Interviewer: The target is a DUF1249 domain-containing protein from a Gammaproteobacteria bacterium.

Target sequence: MLSDQLCATSWRARPRSFVSLMTLYESNYIRLGWVIPDLPHLPATAVAMVPGEPPLEASVRERSRYTTTLELSCLFLEAGGLARDPRLAIRVYHDARLVEACAAAGGDTGTQAGDSRWSSNMLLNKWLEYCADRGYRFALAPA

Starting nanobody, numbered sequentially along the chain: DVQLVESGGGLVQPGGSLRLSCAASESIIRRNNMAWYRQGPGEQRELVAVIFVSGFKMYADSVKGRFTISRDNAKNMVYLLMSNLRPEDTAVYYCNREGEYPWGQGTQVTVSS

Backbone model:
């Protein structure tokens, strides 16, 4: 059931875990692959669609041999403009096969650097699972 | 510096059609999501349509099925084709990069019998 899956993947269910941050980054890499299976060929901007769900936008900010930085957002058209919520900045380390959520500078809540990094990456981890479960996939079209 | 110029507005009867044009620099048109906004008499400015760099398009519910946004990178143009116009579509229409406040003069569309 969807509600059971959401409860099981809720980032607010934070058991005392022995999982290292690097293990979390490795999981993020695997899960990003579920949503963006061909990241090296992802266009600078792309949109993934699931019927009945908000569009998911990927926007590549920087691409190099060793890293890719991109932004993932759900899109909502509002009277005042296009809203992006959630909106996560993501860094991929290709050789190490790691993905981290970049800590957001500022915002409406102050956080400790360590706790903020852990919480942001747990959020990314659960969100990627949610997106994959809903069927979001940035499959490349044939050339 | 204002790099966007809207045109194509006018007076039209209900049910009629108009095509609005937005001229801009190549770097603006090709590299950005582009949007049309409108502001009716005594109303707040509202987003009407967005065309993404990818070609994906989104529309306000009030215009879906009647308006079509498009982009011509070769001519550095963004268009809004408006069909089956209604009196409530009367507004000044503005073009800009999505997320930027539209600063141009806009182009007036008036739908009146």
């Amino acid at each position: 059931m969807l509600s059971d899956q959401l409860c099981a993947t809720s980032w607010r269910a934070r058991p005392r875990s022995f999982v290292s941050l690097m293990t979390l980054y490795e999981s993020n890499y695997i899960r990003l692959g579920w949503v963006i299976p061909d990241l090296p060929h992802l266009p600078a901007t792309a949109v993934a669609m699931v019927p009945g769900e908000p569009p998911l936008e990927a926007s590549v900010r920087e691409r190099s041999r060793y890293t890719t930085t991109l932004e993932l957002s759900c899109l909502f058209l509002e009277a005042g403009g296009l809203a992006r919520d959630p909106r996560l900045a993501i860094r991929v380390y290709h050789d190490a096969r790691l993905v981290e959520a970049c800590a957001a500078a500022g915002g409406d809540t102050g956080t400790q650097a360590g706790d903020s990094r852990w919480s942001s990456n747990m959020l990314l981890n659960k969100w990627l699972e949610y997106c994959a479960d809903r069927g979001y996939r940035f499959a490349l079209a044939p050339a | 510096d204002v790099q966007l110029v809207e045109s194509g507005g006018g007076l039209v009867q209900p049910g009629g059609s108009l095509r609005l044009s937005c001229a801009a620099s190549e770097s603006i048109i090709r590299r950005n999501n582009m949007a049309w906004y409108r502001q009716g008499p005594g109303e707040q400015r509202e987003l009407v349509a967005v065309i993404f760099v990818s070609g994906f398009k989104m529309y306000a519910d009030s215009v879906k099925g009647r308006f079509t946004i498009s982009r011509d990178n070769a001519k550095n143009m963004v268009y809004l084709l408006m069909s089956n116009l209604r009196p409530e579509d009367t507004a000044v229409y503005y073009c800009n990069r999505e997320g930027e406040y539209p600063w141009g003069q806009g182009t007036q569309v008036t739908v009146s019998s």

Designer: All structures and outcomes here come from computation, and none from experiment.

Interviewer: Is the variant with S54T and Y59P, both in the binder's CDR2, predicted to bind more strongly?

Designer: No, it appears to bind more weakly. Neither it nor the starting design has a reliable pose, so contacts can't explain why. We keep the starting design.

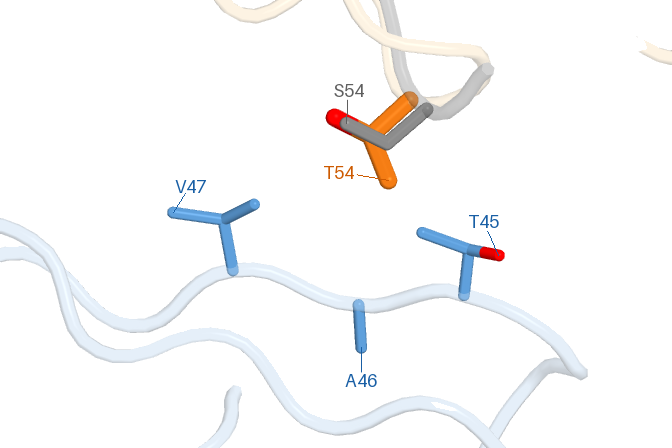
S54T beside target T45, A46 and V47, with the old side chain gray, the new one orange and target residues blue. These views use one predicted model apiece and draw its polar contacts as dashes; the discussion ignores those that don't recur across predictions.

Interviewer: If we introduce G99N and Y101T in CDR3, should we expect the binder to improve?

Designer: Yes, improvement is expected. A credible pose emerges, with N99 hydrogen-bonding to the backbone of target L82, while T101 makes no lasting contact. Both mutations carry forward as the best design so far.

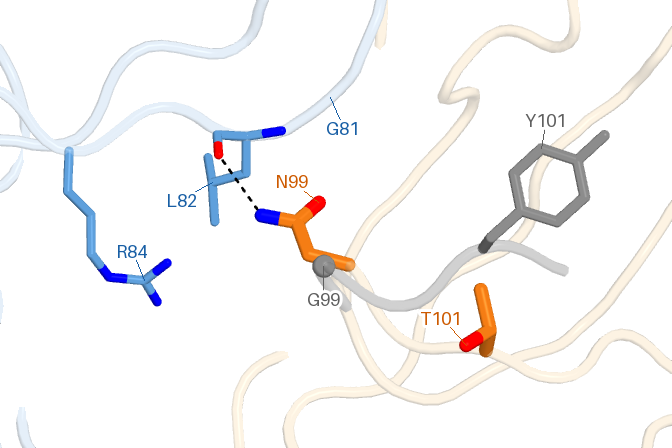
G99N and Y101T, with target G81, L82 and R84.

Interviewer: What happens to binding if we go with N33Y in CDR1?

Designer: Predicted binding gets much weaker. N33 only grazes target E57 and R84, and with tyrosine the pose becomes uncertain. The ring may be hard to accommodate there.

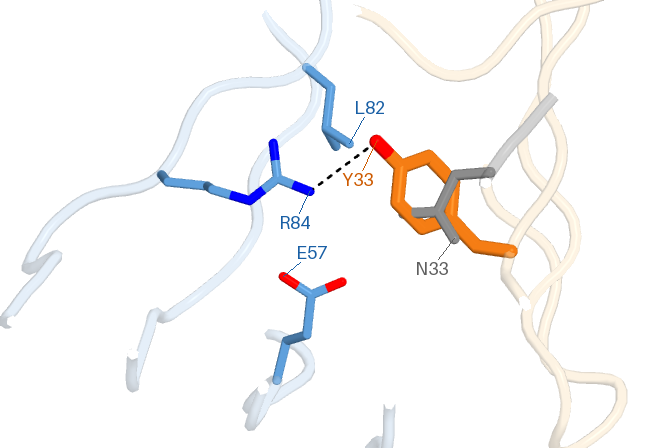
N33Y, with target E57, L82 and R84.

Interviewer: Compared with the best design so far, does N99Q improve binding?

Designer: No, predicted binding declines sharply, leaving no dependable pose. Glutamine keeps the amide but adds a carbon, which may misplace it for the hydrogen bond to target L82.

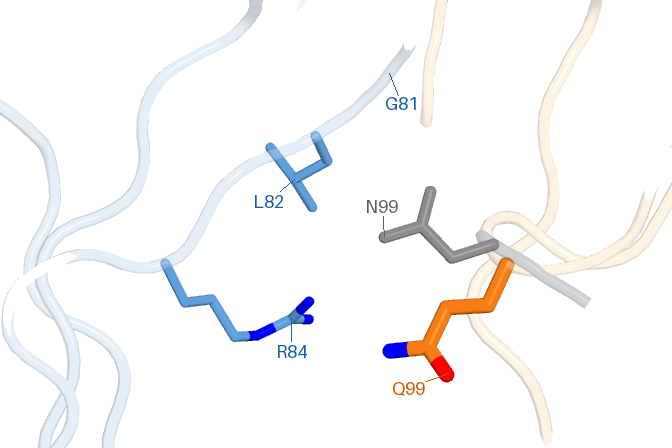
N99Q, with target G81, L82 and R84.

Interviewer: Does binding rise after N99G?

Designer: No, it falls in the prediction. Glycine loses the hydrogen bond to target L82 and makes no consistent contact. Since T101 is still present, this reversal suggests that the asparagine itself contributes.

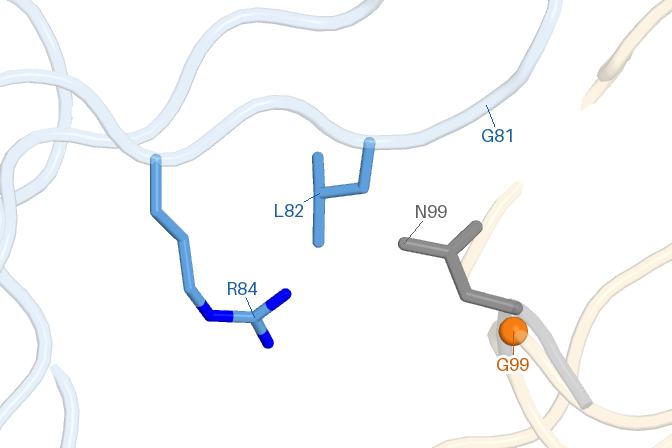
N99G, with target G81, L82 and R84.

Interviewer: Is the variant with N33E and, in CDR3, E100G predicted to bind more strongly?

Designer: No, it appears comparable, so we don't adopt it. E33 forms a salt bridge with target R84 but sits near the like-charged target E57. Meanwhile binder E98 loses its own bridge to R84, and binder M58 leaves target L82. Gains and losses may cancel. Position 100 has no stable contact either way.

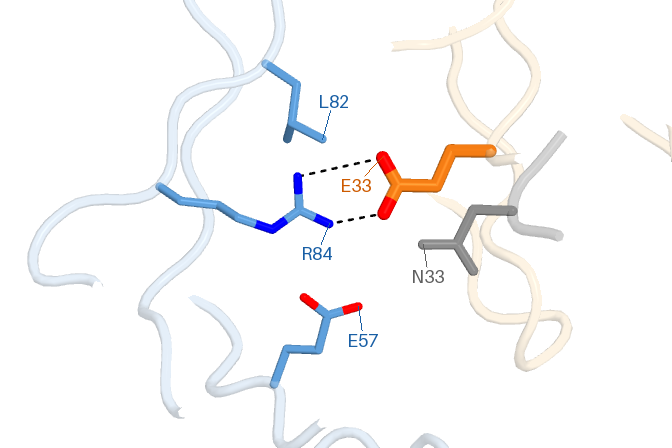
N33E, with target E57, L82 and R84.

Interviewer: If we introduce F52L in CDR2, should we expect an improvement?

Designer: Yes, a large one is expected. Phenylalanine rests against target L75 and L82, whereas leucine only brushes those two, V47 and E57. The contacts alone don't explain the gain, though a smaller side chain may let the surrounding loop settle better. This becomes the best design so far.

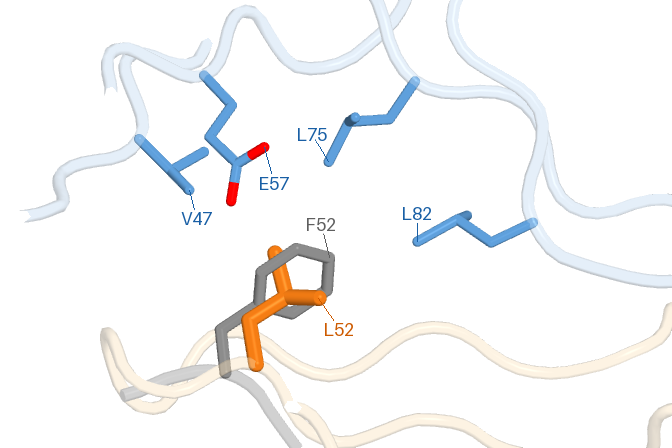
F52L, with target V47, E57, L75 and L82.

Interviewer: What happens if we go with L52V and F56L, both in CDR2?

Designer: Modelled binding gets much weaker. V52 no longer reaches target L82, and binder S54 loses target T45. L56 meets target V47, M49 and P55 just as phenylalanine does. Both side chains shrink, and I can't divide the blame.

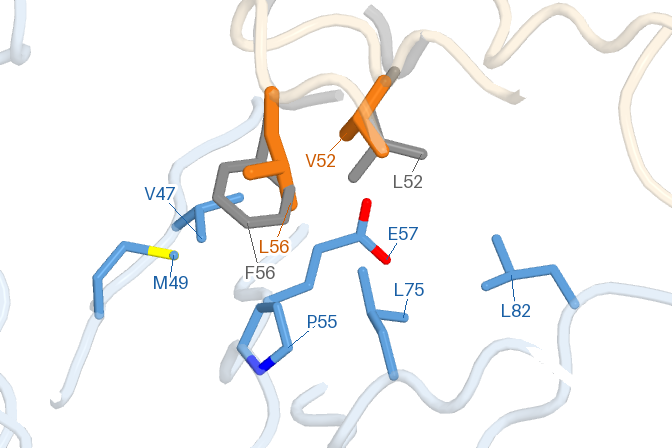
F56L and L52V, with target V47, M49, P55, E57, L75 and L82.

Interviewer: Against the best design so far, does L52I improve binding?

Designer: No, predicted binding declines steeply. Isoleucine presses on target L75 but loses the other light contacts, and binder S54 again leaves target T45. It matches leucine in size but branches closer to the backbone, so shape probably matters.

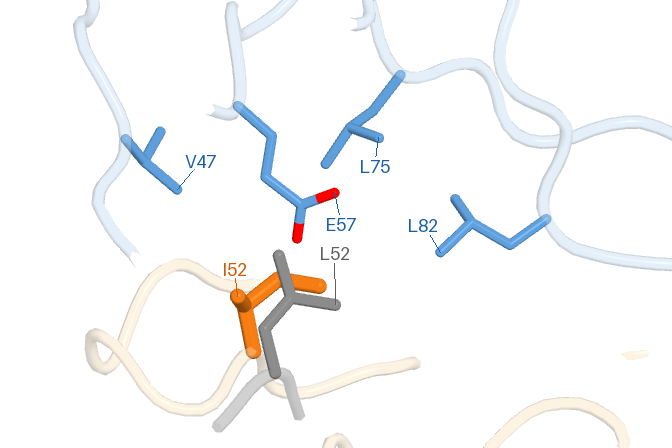
L52I, with target V47, E57, L75 and L82.

Interviewer: Does binding rise after L52N with F56M?

Designer: No, it is computed to fall a long way, with no trustworthy pose. Asparagine brings a polar group to a mostly greasy patch, and methionine replaces a rigid ring with a flexible chain. Either could be responsible.

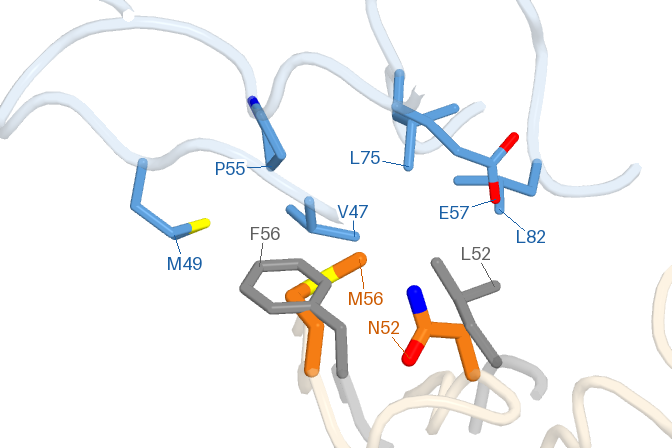
F56M and L52N, with target V47, M49, P55, E57, L75 and L82.

Interviewer: Is the F56S variant predicted to bind more strongly?

Designer: No, it appears weaker. Of the ring's three target partners, V47, M49 and P55, serine keeps only M49, and binder S54 loses target T45. Binder L52 now leans on V47 and P55, and binder N33 hydrogen-bonds to target E57, but that apparently can't replace the ring's hydrophobic cover.

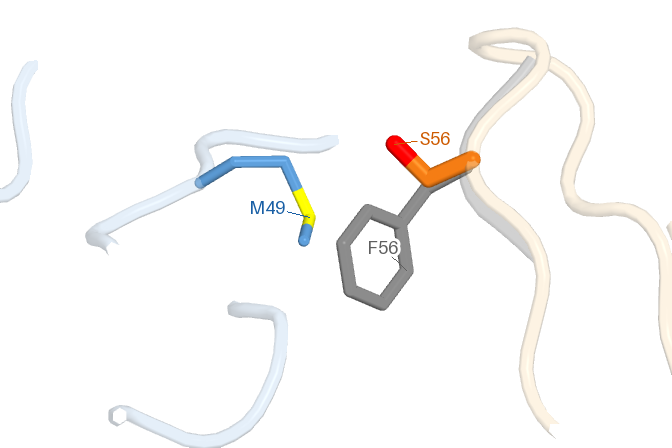
F56S near target M49, with the old binder laid onto the new pose.

Interviewer: If we introduce N33Y together with V53Y in CDR2, should we expect an improvement?

Designer: No, expect a decline. Y33 lies against target L82 and hydrogen-bonds to its backbone, while binder E98 and N99 lose their hold on that residue, so the tyrosine may simply displace them. Y53 only skims target T45, where valine sits snugly, and binder S54 loses T45 too. Binder V50 gains target L77, seemingly too little to compensate.

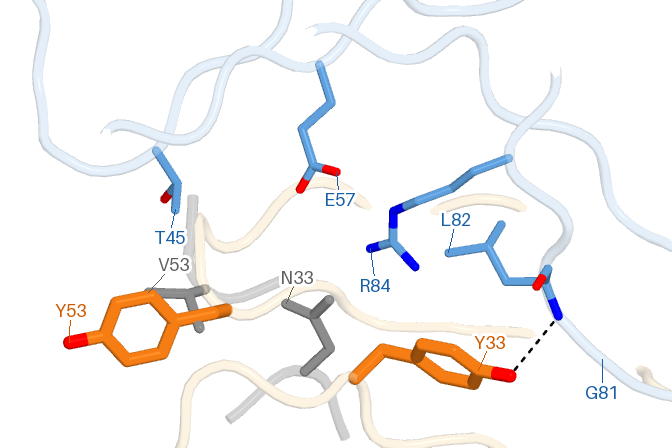
N33Y and V53Y, with target T45, E57, G81, L82 and R84.

Interviewer: What happens if we go with L52F and E100G?

Designer: Predicted binding gets far weaker. The ring returns to target L75 and L82, and binder S54 comes away from target T45. Position 100 still has no regular partner. The earlier gain from F52L alone makes phenylalanine the likelier cause.

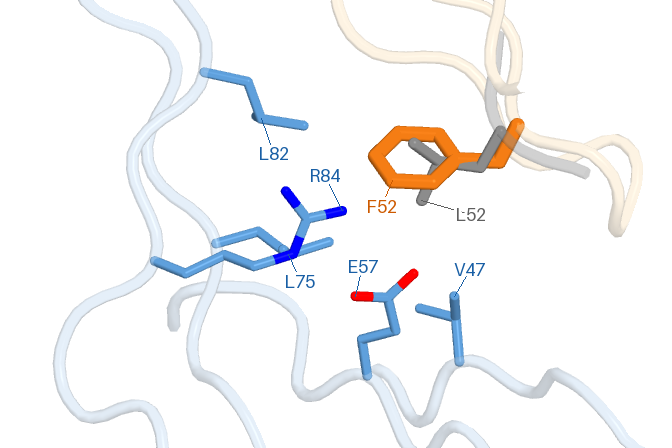
L52F, with target V47, E57, L75, L82 and R84.

Interviewer: Compared with the best design so far, does N33D with M58K in CDR2 improve binding?

Designer: No, modelled binding declines greatly, and the pose is uncertain. M58 nestles among target P55, L75, F76, L77 and L82, an unwelcoming place for lysine's charge. D33 might also repel target E57, so neither mutation can be singled out.

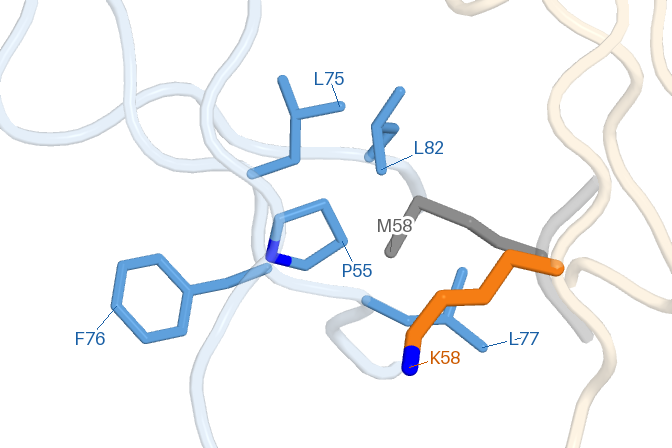
M58K, with target P55, L75, F76, L77 and L82.

Interviewer: Does binding rise after S54Q?

Designer: No, it is predicted to fall. Serine sits against target T45, while the longer glutamine meets target V47 instead. Binder L52 settles onto target V47 and P55, and binder N33 hydrogen-bonds to target E57. However, binder M58 loses target L75, and N99 loses its hydrogen bond to target L82, suggesting a costly shift in the pose.

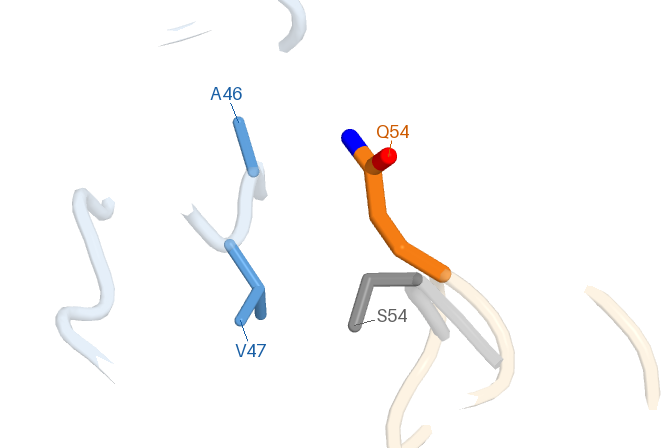
S54Q with target A46 and V47, the old binder laid onto the new pose.

Interviewer: Is the variant with E98Y in CDR3 predicted to bind more strongly?

Designer: No, it appears much weaker, without a convincing pose. E98 both rests on target L82 and forms a salt bridge with target R84. Tyrosine is bulkier and uncharged, so it probably suits that spot poorly.

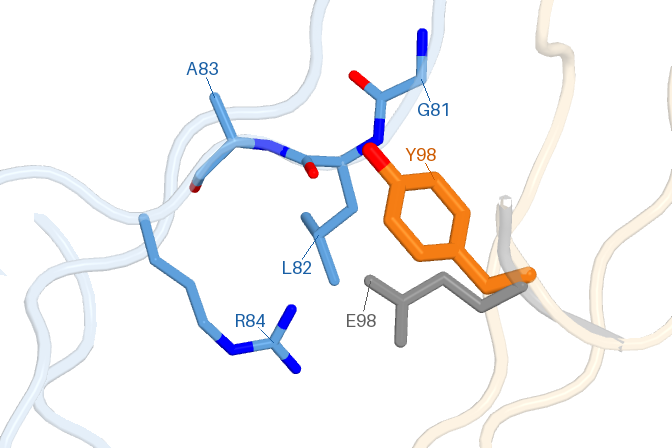
E98Y with target G81, L82, A83 and R84, the variant laid onto the earlier design's pose.

Interviewer: If we introduce L52R, should we expect an improvement?

Designer: No, expect a large decline. The binder adopts a different pose, where R52 forms a salt bridge with target D85 and touches target L123. A long, charged side chain probably doesn't fit leucine's mostly hydrophobic site.

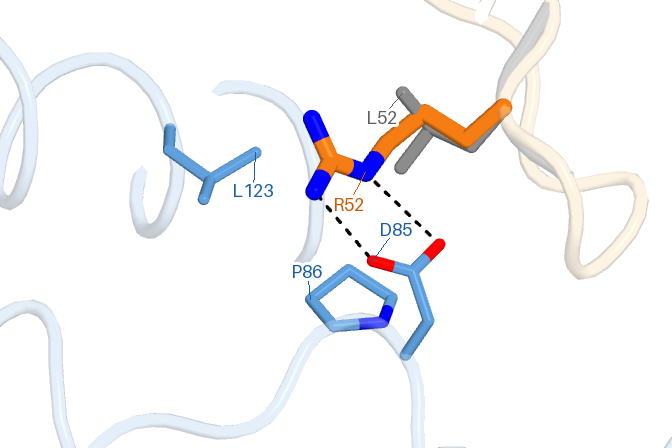
L52R with target D85, P86 and L123, the old binder laid onto the new pose.

Interviewer: Which design comes out best overall?

Designer: The one carrying F52L, G99N and Y101T. It is predicted to bind far better than the starting design, with moderate confidence in its interface.

Its sequence: DVQLVESGGGLVQPGGSLRLSCAASESIIRRNNMAWYRQGPGEQRELVAVILVSGFKMYADSVKGRFTISRDNAKNMVYLLMSNLRPEDTAVYYCNRENETPWGQGTQVTVSS

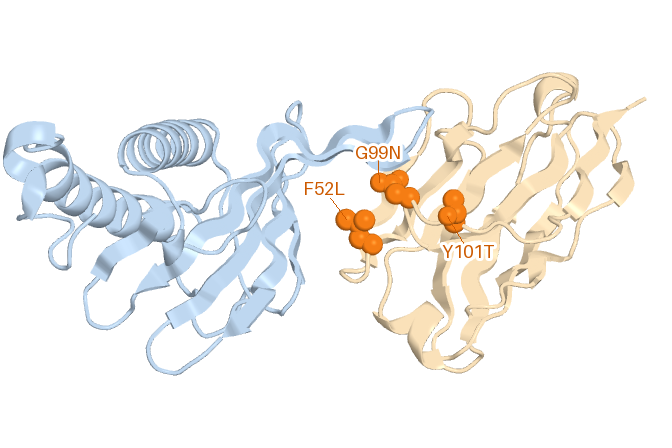
The final complex, with the target pale blue, the binder pale orange and side chains that differ from the start as orange spheres.

Interviewer: What does this target want from a binder?

Designer: The predictions favor hydrophobic cover over its strands, supplied largely by CDR2. Binder F56 lies on target V47, M49 and P55, M58 sits in the cluster around target L75 and L77, and V53 and the small S54 meet target T45. Position 52 favors leucine, despite its light contacts. The framework also takes part, though it goes untested: binder E46 touches target A79, and L47 rests on target L77, G81 and L82, with a backbone hydrogen bond to A79.

From CDR3, the predictions favor two polar anchors, an acidic E98 for target R84 and an asparagine at 99 for the backbone of target L82. They disfavor tyrosine at binder positions 33 and 98, a ring, positive charge or branching near the backbone at 52, serine at 56, and new contacts that come at the expense of those anchors.